# Fitting a two-helix minibinder to a YCII-related domain

The surface covered by this 64-residue minibinder centres on a target helix rich in aromatic side chains, with flanking loops and a patch of β-sheet nearby. The target is a YCII-related domain-containing protein from the Terrabacteria group.

Target sequence: MAKYAFLFIDDGVDYQGAPTPEQQKVYADIFKWFETNGGRIVDGGAELQPTRTATTIRHPNGKATVMDGPFIEAKESVGGYTIFELPDREAAIALAKTWPGHAVEVRSLVEQRDDQNVPADLARR

Starting binder: MSAHERIAREALRRLRAFMREVNERLERGELSPESEREAHRRFRHMLWEFLREMAEERRRRERR

All structures and shifts in binding described here are computed, and none has been checked by experiment. Replacements are always in the binder, and each variant is compared with the template, the best design so far.

## 1. Ala8→Leu/Glu36→Lys/Phe50→Met

Ala8 rests on target Glu35, Glu36 on target Gly17 and Ala18, and Phe50 on target Phe31 and Phe34. Do these replacements undermine what the template does well?

Result: Yes, predicted binding falls sharply. Leu8 and Lys36 keep the same neighbours, but Met50 misses target Phe34. Lost aromatic packing may contribute.

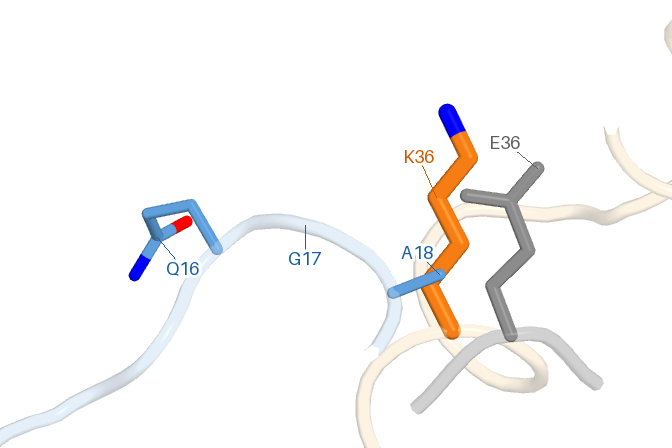
Glu36→Lys beside target Gln16, Gly17 and Ala18, with the old side chain gray, the new one orange and target residues blue. Throughout, dashed lines are the polar contacts of just the one model drawn; a bond that most other predictions lack is treated as absent in the text.

## 2. Arg37→Asn/Phe43→Asp/Arg44→Ala

Arg37 touches target Gln16, Phe43 meets target Tyr27, and Arg44 forms salt bridges with target Asp10 and Glu47. Is complex formation favoured or disfavoured by this variant?

Result: Strongly disfavoured in the prediction, which finds no reliable binding arrangement. Placing a charged aspartate against an aromatic surface is a plausible cause.

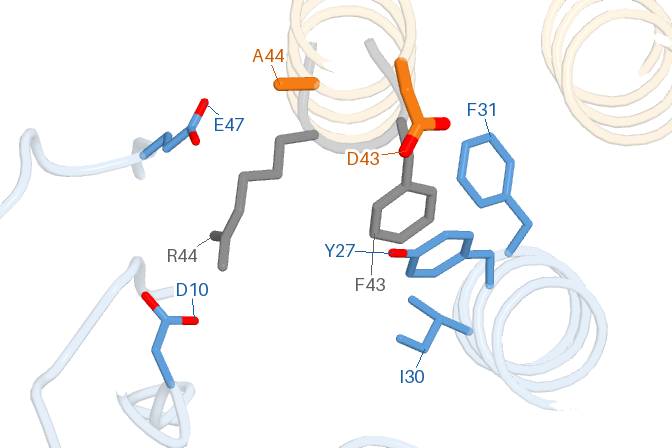
Phe43→Asp/Arg44→Ala, laid onto the template's pose, near target Asp10, Tyr27, Phe31 and Glu47.

## 3. Met19→Val/Val22→Ile/Trp48→His

Met19 touches target Gln24, while Val22 has no steady partner. Trp48 spreads across target Ala46, Glu47 and Gly80 to Thr82. Is this variant a poorer binder?

Result: Yes, it is predicted to be far poorer, and its placement is uncertain. Histidine is probably too small and polar to stand in for tryptophan.

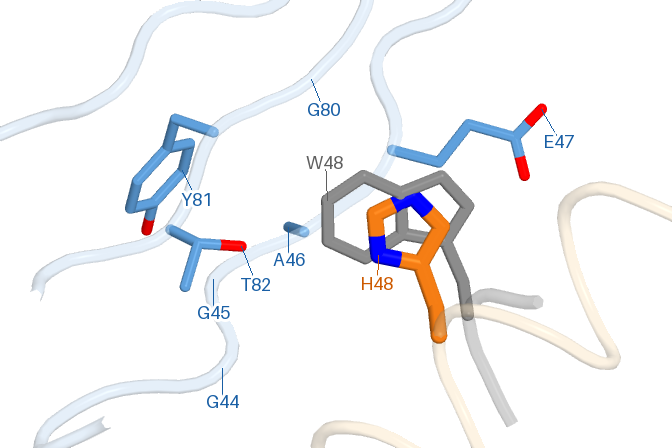
Trp48→His with target Gly44 to Glu47 and Gly80 to Thr82.

## 4. Leu15→Val/Met46→Phe/Trp48→Ser

Leu15 lies against target Ala28 and Phe31, Met46 grazes that same ring, and Trp48 covers the sheet patch. Can this variant out-bind the template?

Result: No, it is predicted to fall far short. Val15 loses target Ala28, and Phe46 stays marginal. Ser48 hydrogen-bonds to target Glu47, probably poor compensation for a whole ring's packing.

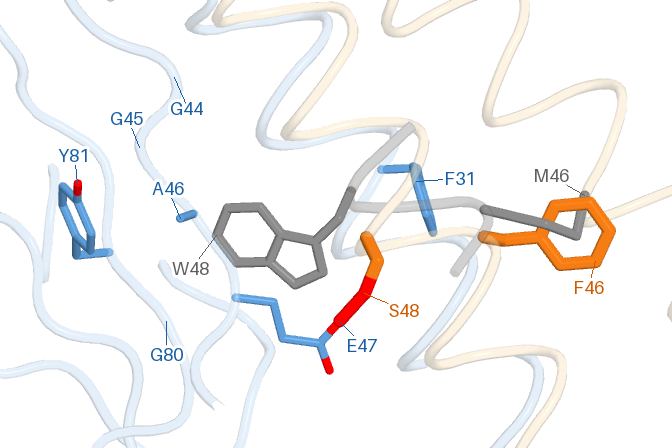
Trp48→Ser/Met46→Phe with target Phe31, Ala46, Glu47, Gly80 and Tyr81.

## 5. His4→Arg/Met19→Phe/Leu51→Ile

His4 sits on target Gly38 and Gly39, Met19 on target Gln24, and Leu51 on target Phe34. Does this combination undermine the template's grip?

Result: No, it is predicted to build on it, and becomes the template. Arg4 hydrogen-bonds to the backbone of target Glu35, Phe19 extends to target Pro19 and Tyr27, and Ile51 adds target Gly44. Fuller packing may explain the gain, though no single replacement can be credited.

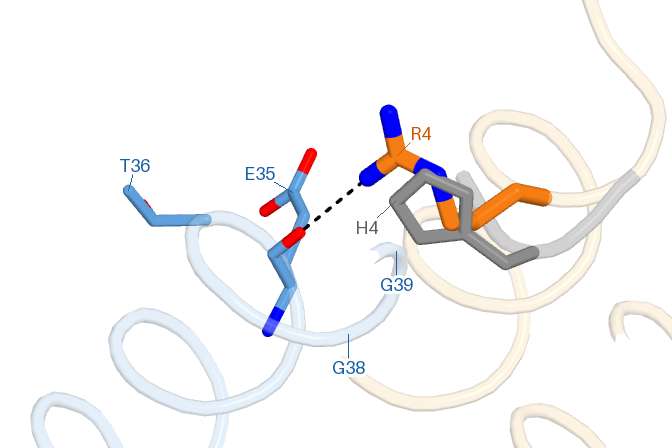
His4→Arg beside target Glu35, Gly38 and Gly39.

## 6. Glu36→Tyr/Arg37→Gln/Arg58→Trp

Glu36 hydrogen-bonds to the backbone of target Ala18, and Arg37 touches target Gln16. Arg58 bonds to the backbone of target Gly39 and Ile41 and pairs with target Glu85. Do these replacements favour or disfavour the complex?

Result: They heavily disfavour it in the model. Tyr36 loses the hydrogen bond, Gln37 only skims target Tyr15, and Trp58 merely leans on target Gly39. Dismantling arginine's polar network is likely costly.

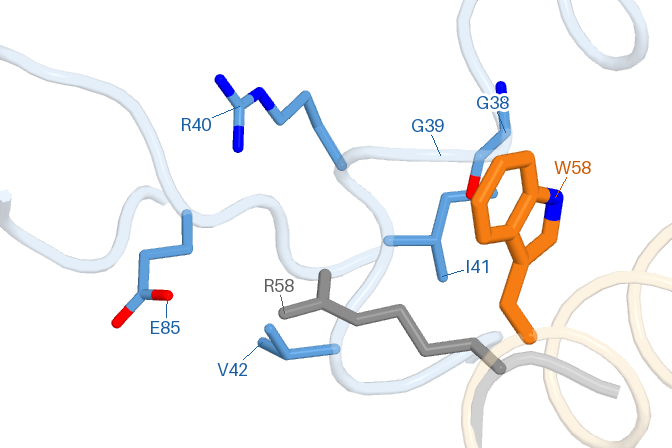
Arg58→Trp with target Gly39, Ile41, Val42 and Glu85.

## 7. Glu36→Lys/Met46→Glu/Phe50→Asn

Glu36 bonds to target Ala18, Met46 brushes target Phe31, and Phe50 covers target Phe31, Phe34 and Glu35. Is this variant a poorer binder?

Result: Yes, much poorer by prediction. Lys36 drops the hydrogen bond, while Glu46 and Asn50 contact only target Phe31. Polar groups probably suit this greasy patch badly.

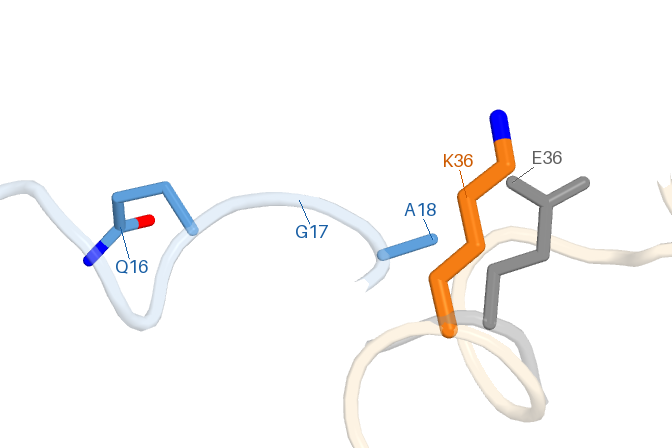
Glu36→Lys against target Gln16, Gly17 and Ala18.

## 8. Arg4→Leu/Leu12→Arg/Ala55→Asn

Arg4 bonds to target Glu35, Leu12 lies on target Phe31 and Lys32, and Ala55 skims target Ile41 and Gly44. Can this variant out-bind the template?

Result: No, the prediction is about a tie, so the template stays. Leu4 loses steady contact, but Arg12 forms a salt bridge with target Glu35 and Asn55 bonds to the backbone of target Gly44. Gains and losses may cancel.

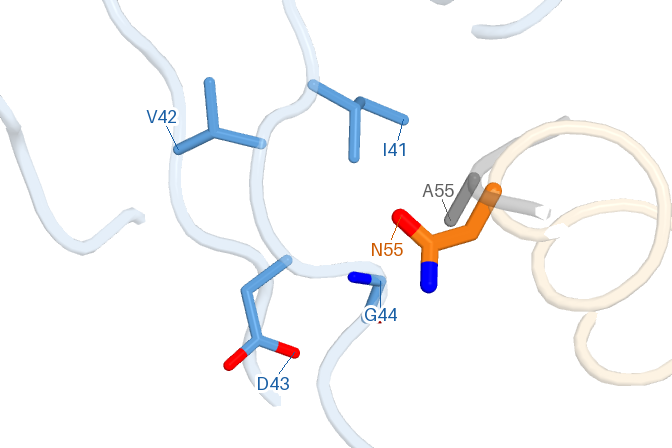
Ala55→Asn alongside target Ile41 to Gly44.

## 9. Trp48→Ser/Phe50→Val/Ile51→Met

Trp48 covers the sheet patch, including target Phe8, while Phe50 and Ile51 share target Phe34. Do these replacements undermine the interface?

Result: Yes, severely, according to the model. Ser48 keeps only target Glu47, Val50 hardly reaches target Phe31, and Met51 shifts to target Ala46. The hydrophobic centre appears hollowed out.

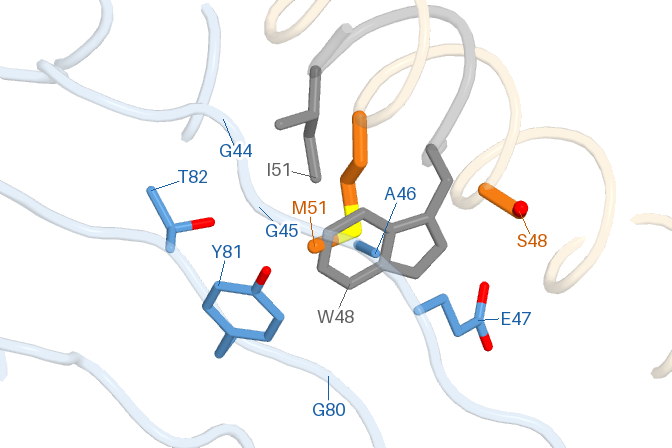
Trp48→Ser/Ile51→Met near target Gly44 to Glu47 and Gly80 to Thr82.

## 10. Asn23→Ser/His40→Val/Phe43→Tyr

Asn23 hydrogen-bonds to target Gln24, and His40 to target Tyr27 and the backbone of target Gly17. Phe43 meets target Tyr27 and Phe31. Is complex formation favoured or disfavoured here?

Result: Disfavoured, the model predicts. Ser23 and Tyr43 preserve their contacts. Val40 touches target Asp14 and Pro19, but its side chain cannot hydrogen-bond, making it the likeliest cause.

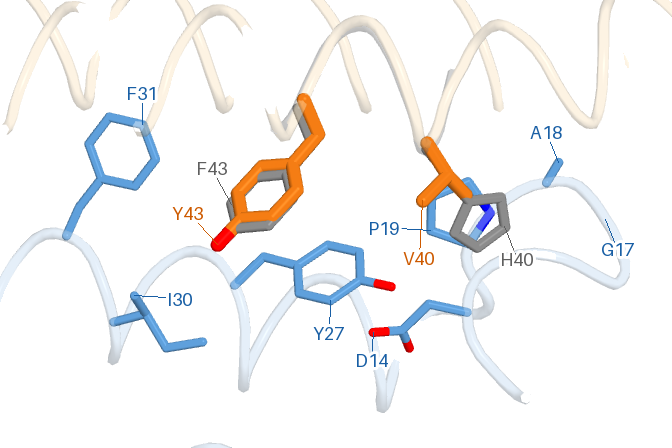
His40→Val/Phe43→Tyr with target Asp14, Gly17, Pro19, Tyr27 and Phe31.

## 11. Phe43→Val/Met54→Leu/Glu62→Leu

Phe43 contacts target Tyr27 and Phe31, Met54 contacts target Phe34 and Gly38, and Glu62 has no steady partner. Is this variant a poorer binder?

Result: No, it is predicted to bind better, and becomes the template. Val43 retains only target Tyr27, and Leu62 stays off the interface. Leu54 bridges target Phe34 and Ile41, possibly a snugger hydrophobic fit, although its effect is not isolated.

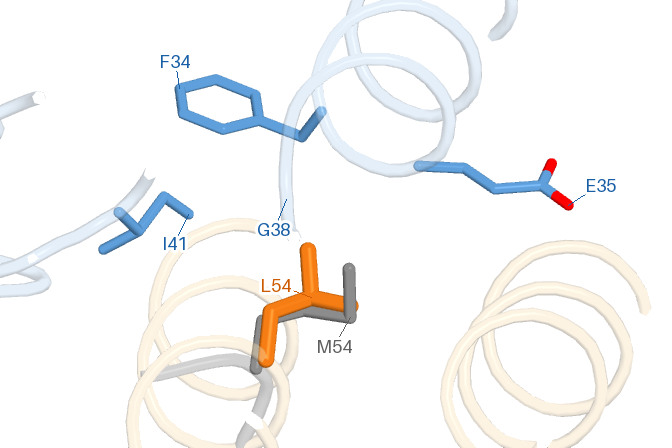
Met54→Leu among target Phe34, Glu35, Gly38 and Ile41.

## 12. Phe19→Leu/Glu36→Ile/Trp48→His

Phe19 spans target Pro19, Gln24 and Tyr27, Glu36 bonds to target Ala18, and Trp48 reaches the sheet. Can this variant out-bind the template?

Result: No, its computed binding falls short. Leu19 keeps only target Gln24, Ile36 loses the hydrogen bond, and His48 holds just target Ala46 and Glu47. Leaving the sheet uncovered again seems unhelpful.

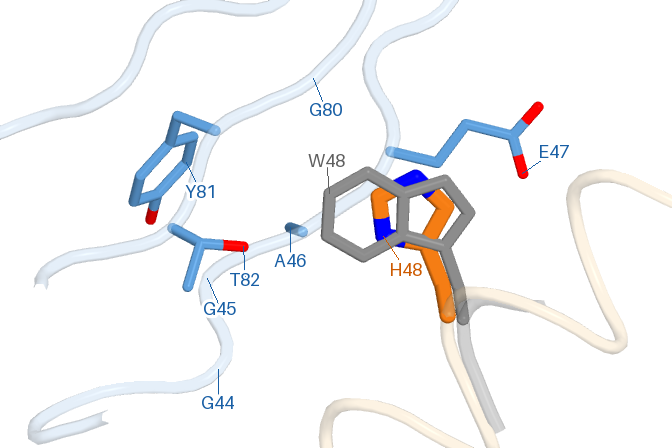
Trp48→His beside target Ala46, Glu47, Gly80 and Tyr81.

## 13. Leu12→Val/Ile51→Trp/Arg58→Asp

Leu12 rests on target Phe31 and Lys32, Ile51 on target Phe34 and Gly44, and Arg58 pairs with target Glu85. Does this trio undermine the template's hold?

Result: Yes, the predicted loss is large. Val12 and Asp58 barely reach the target, and the Glu85 salt bridge goes. Trp51 packs widely and hydrogen-bonds to target Gly44 and Thr82, but Trp48 loses target Phe8 and Ala46, suggesting the tryptophans compete for space.

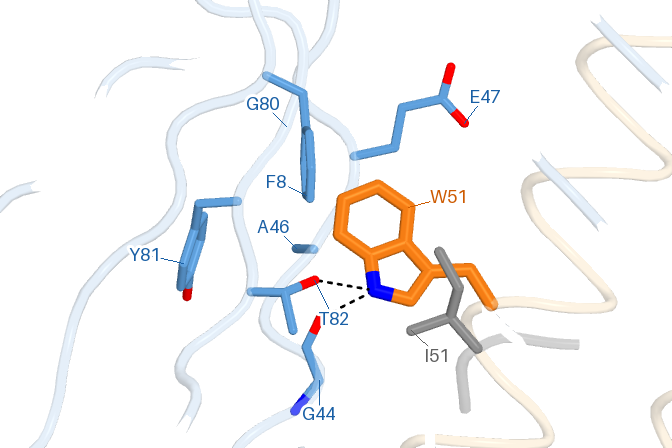
Ile51→Trp with target Phe8, Gly44, Ala46, Tyr81 and Thr82.

## 14. Glu5→Gln/Glu36→Gln/Arg44→Met

Glu5 grazes target Glu35, Glu36 bonds to target Ala18, and Arg44 pairs with target Glu47. Do these replacements favour or disfavour the complex?

Result: Neither; predicted formation is essentially unaffected, and the template stands. Gln5 stays marginal, Gln36 preserves the hydrogen bond, and Met44 gives up the salt bridge. Neither charge, at 36 or 44, looks essential.

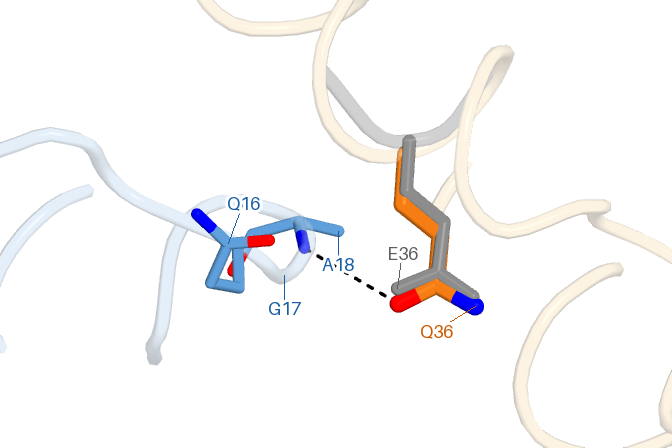
Glu36→Gln next to target Gln16, Gly17 and Ala18.

## 15. Leu12→Lys/Phe19→Glu/Arg44→Gly

Leu12 touches target Phe31 and Lys32, Phe19 spans target Pro19, Gln24 and Tyr27, and Arg44 pairs with target Glu47. Is this variant a poorer binder?

Result: No, it is predicted to be roughly equivalent, leaving the template in place. Glu19 keeps only target Gln24, and Gly44 has almost no contact. A new salt bridge from Lys12 to target Glu35 and a hydrogen bond from binder His45 to target Glu47 may compensate.

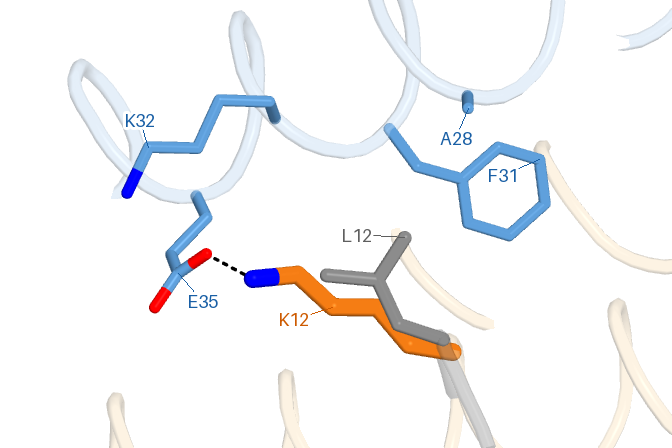
Leu12→Lys near target Ala28, Phe31, Lys32 and Glu35.

## 16. Glu5→Arg/Val43→Leu/Leu54→Arg

Glu5 brushes target Glu35, Val43 meets target Tyr27, and Leu54 bridges target Phe34 and Ile41. Can this variant out-bind the template?

Result: No, it falls short in the prediction. Arg5 finds no steady partner, and Leu43 adds target Pro19. Arg54 bonds to the backbone of target Glu35 but leaves both hydrophobic neighbours, probably a poor trade.

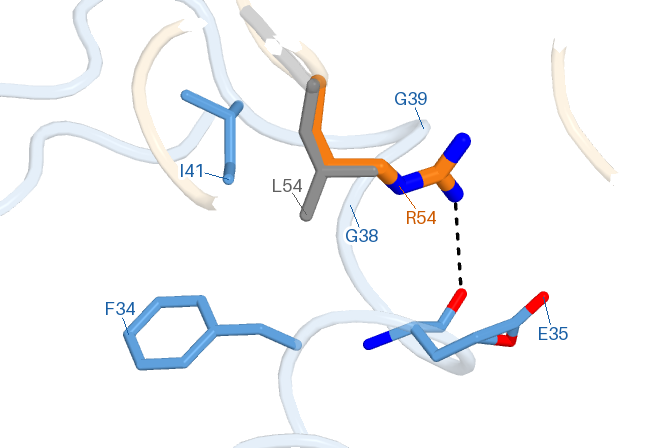
Leu54→Arg with target Phe34, Glu35, Gly38 and Ile41.

## 17. Phe19→Ala/Asn23→Leu/Phe50→Val

Phe19 and Asn23 both engage target Gln24, while Phe50 covers target Phe31, Phe34 and Glu35. Do these replacements undermine the template's fit?

Result: Yes, predicted binding drops steeply. Ala19 loses steady contact, Leu23 packs without hydrogen-bonding, and Val50 retains only target Phe31. Removing both rings likely leaves the target helix poorly covered.

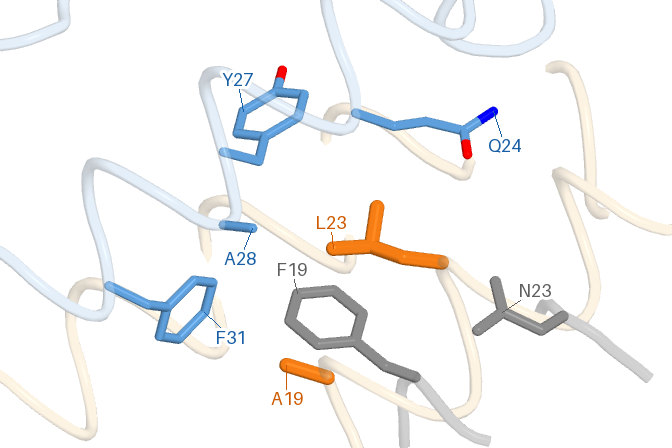
Phe19→Ala/Asn23→Leu, with the old binder laid onto the new pose, beside target Gln24, Tyr27, Ala28 and Phe31.

## 18. Leu12→Ala/Leu15→Trp/Ala39→Ser

Leu12 and Leu15 share target Phe31, and Ala39 rests on target Pro19. Is complex formation favoured or disfavoured by this variant?

Result: Neither; the prediction is about level, and the template stays. Ala12 loses contact and Ser39 only skims the loop. Trp15 keeps target Ala28 and Phe31, its bulk perhaps offsetting the smaller neighbour.

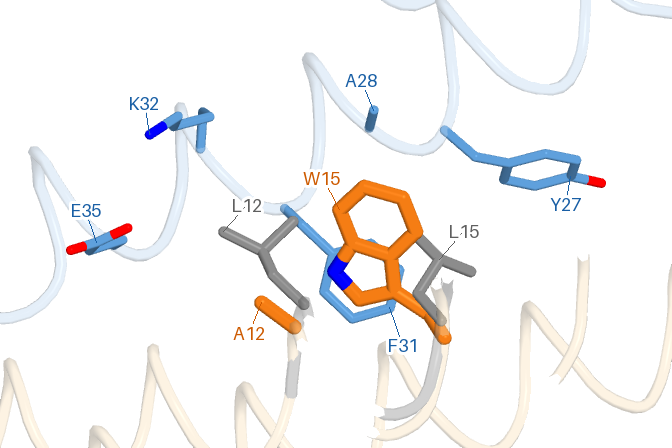
Leu15→Trp/Leu12→Ala along target Tyr27, Ala28, Phe31, Lys32 and Glu35.

## The resulting design

Variant 11 is the overall best, predicted to bind better than the starting design through a confidently modelled interface. It carries His4→Arg/Met19→Phe/Leu51→Ile from variant 5, plus Phe43→Val/Met54→Leu/Glu62→Leu.

Final binder: MSARERIAREALRRLRAFFREVNERLERGELSPESEREAHRRVRHMLWEFIRELAEERRRRLRR

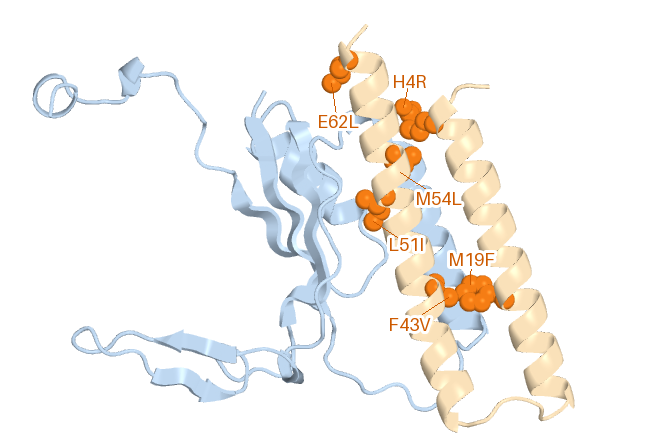
The final complex, with the target pale blue, the binder pale orange and side chains that differ from the start as orange spheres.

## What this target wants

Because replacements came in groups, these preferences are inferences. The predictions favour hydrophobic cover over target Phe31 and Phe34, supplied by binder Leu15, Leu47, Phe50, Ile51 and Leu54, with Trp48 reaching the sheet. Every variant that replaces Trp48 or Phe50 fares worse.

Around that centre, they favour binder Arg58 for the target's backbone and Glu85, His40 for target Gly17 and Tyr27, and glutamate or glutamine at 36 for target Ala18. Binder positions 4, 12, 19 and 44 look more flexible, and a positive charge at 12 can pair with target Glu35.

The predictions argue against shrinking the rings at binder positions 48 and 50, putting charges at 43 or 54, crowding Trp48 with a tryptophan at 51, and giving up the polar bonds at 36, 40 and 58.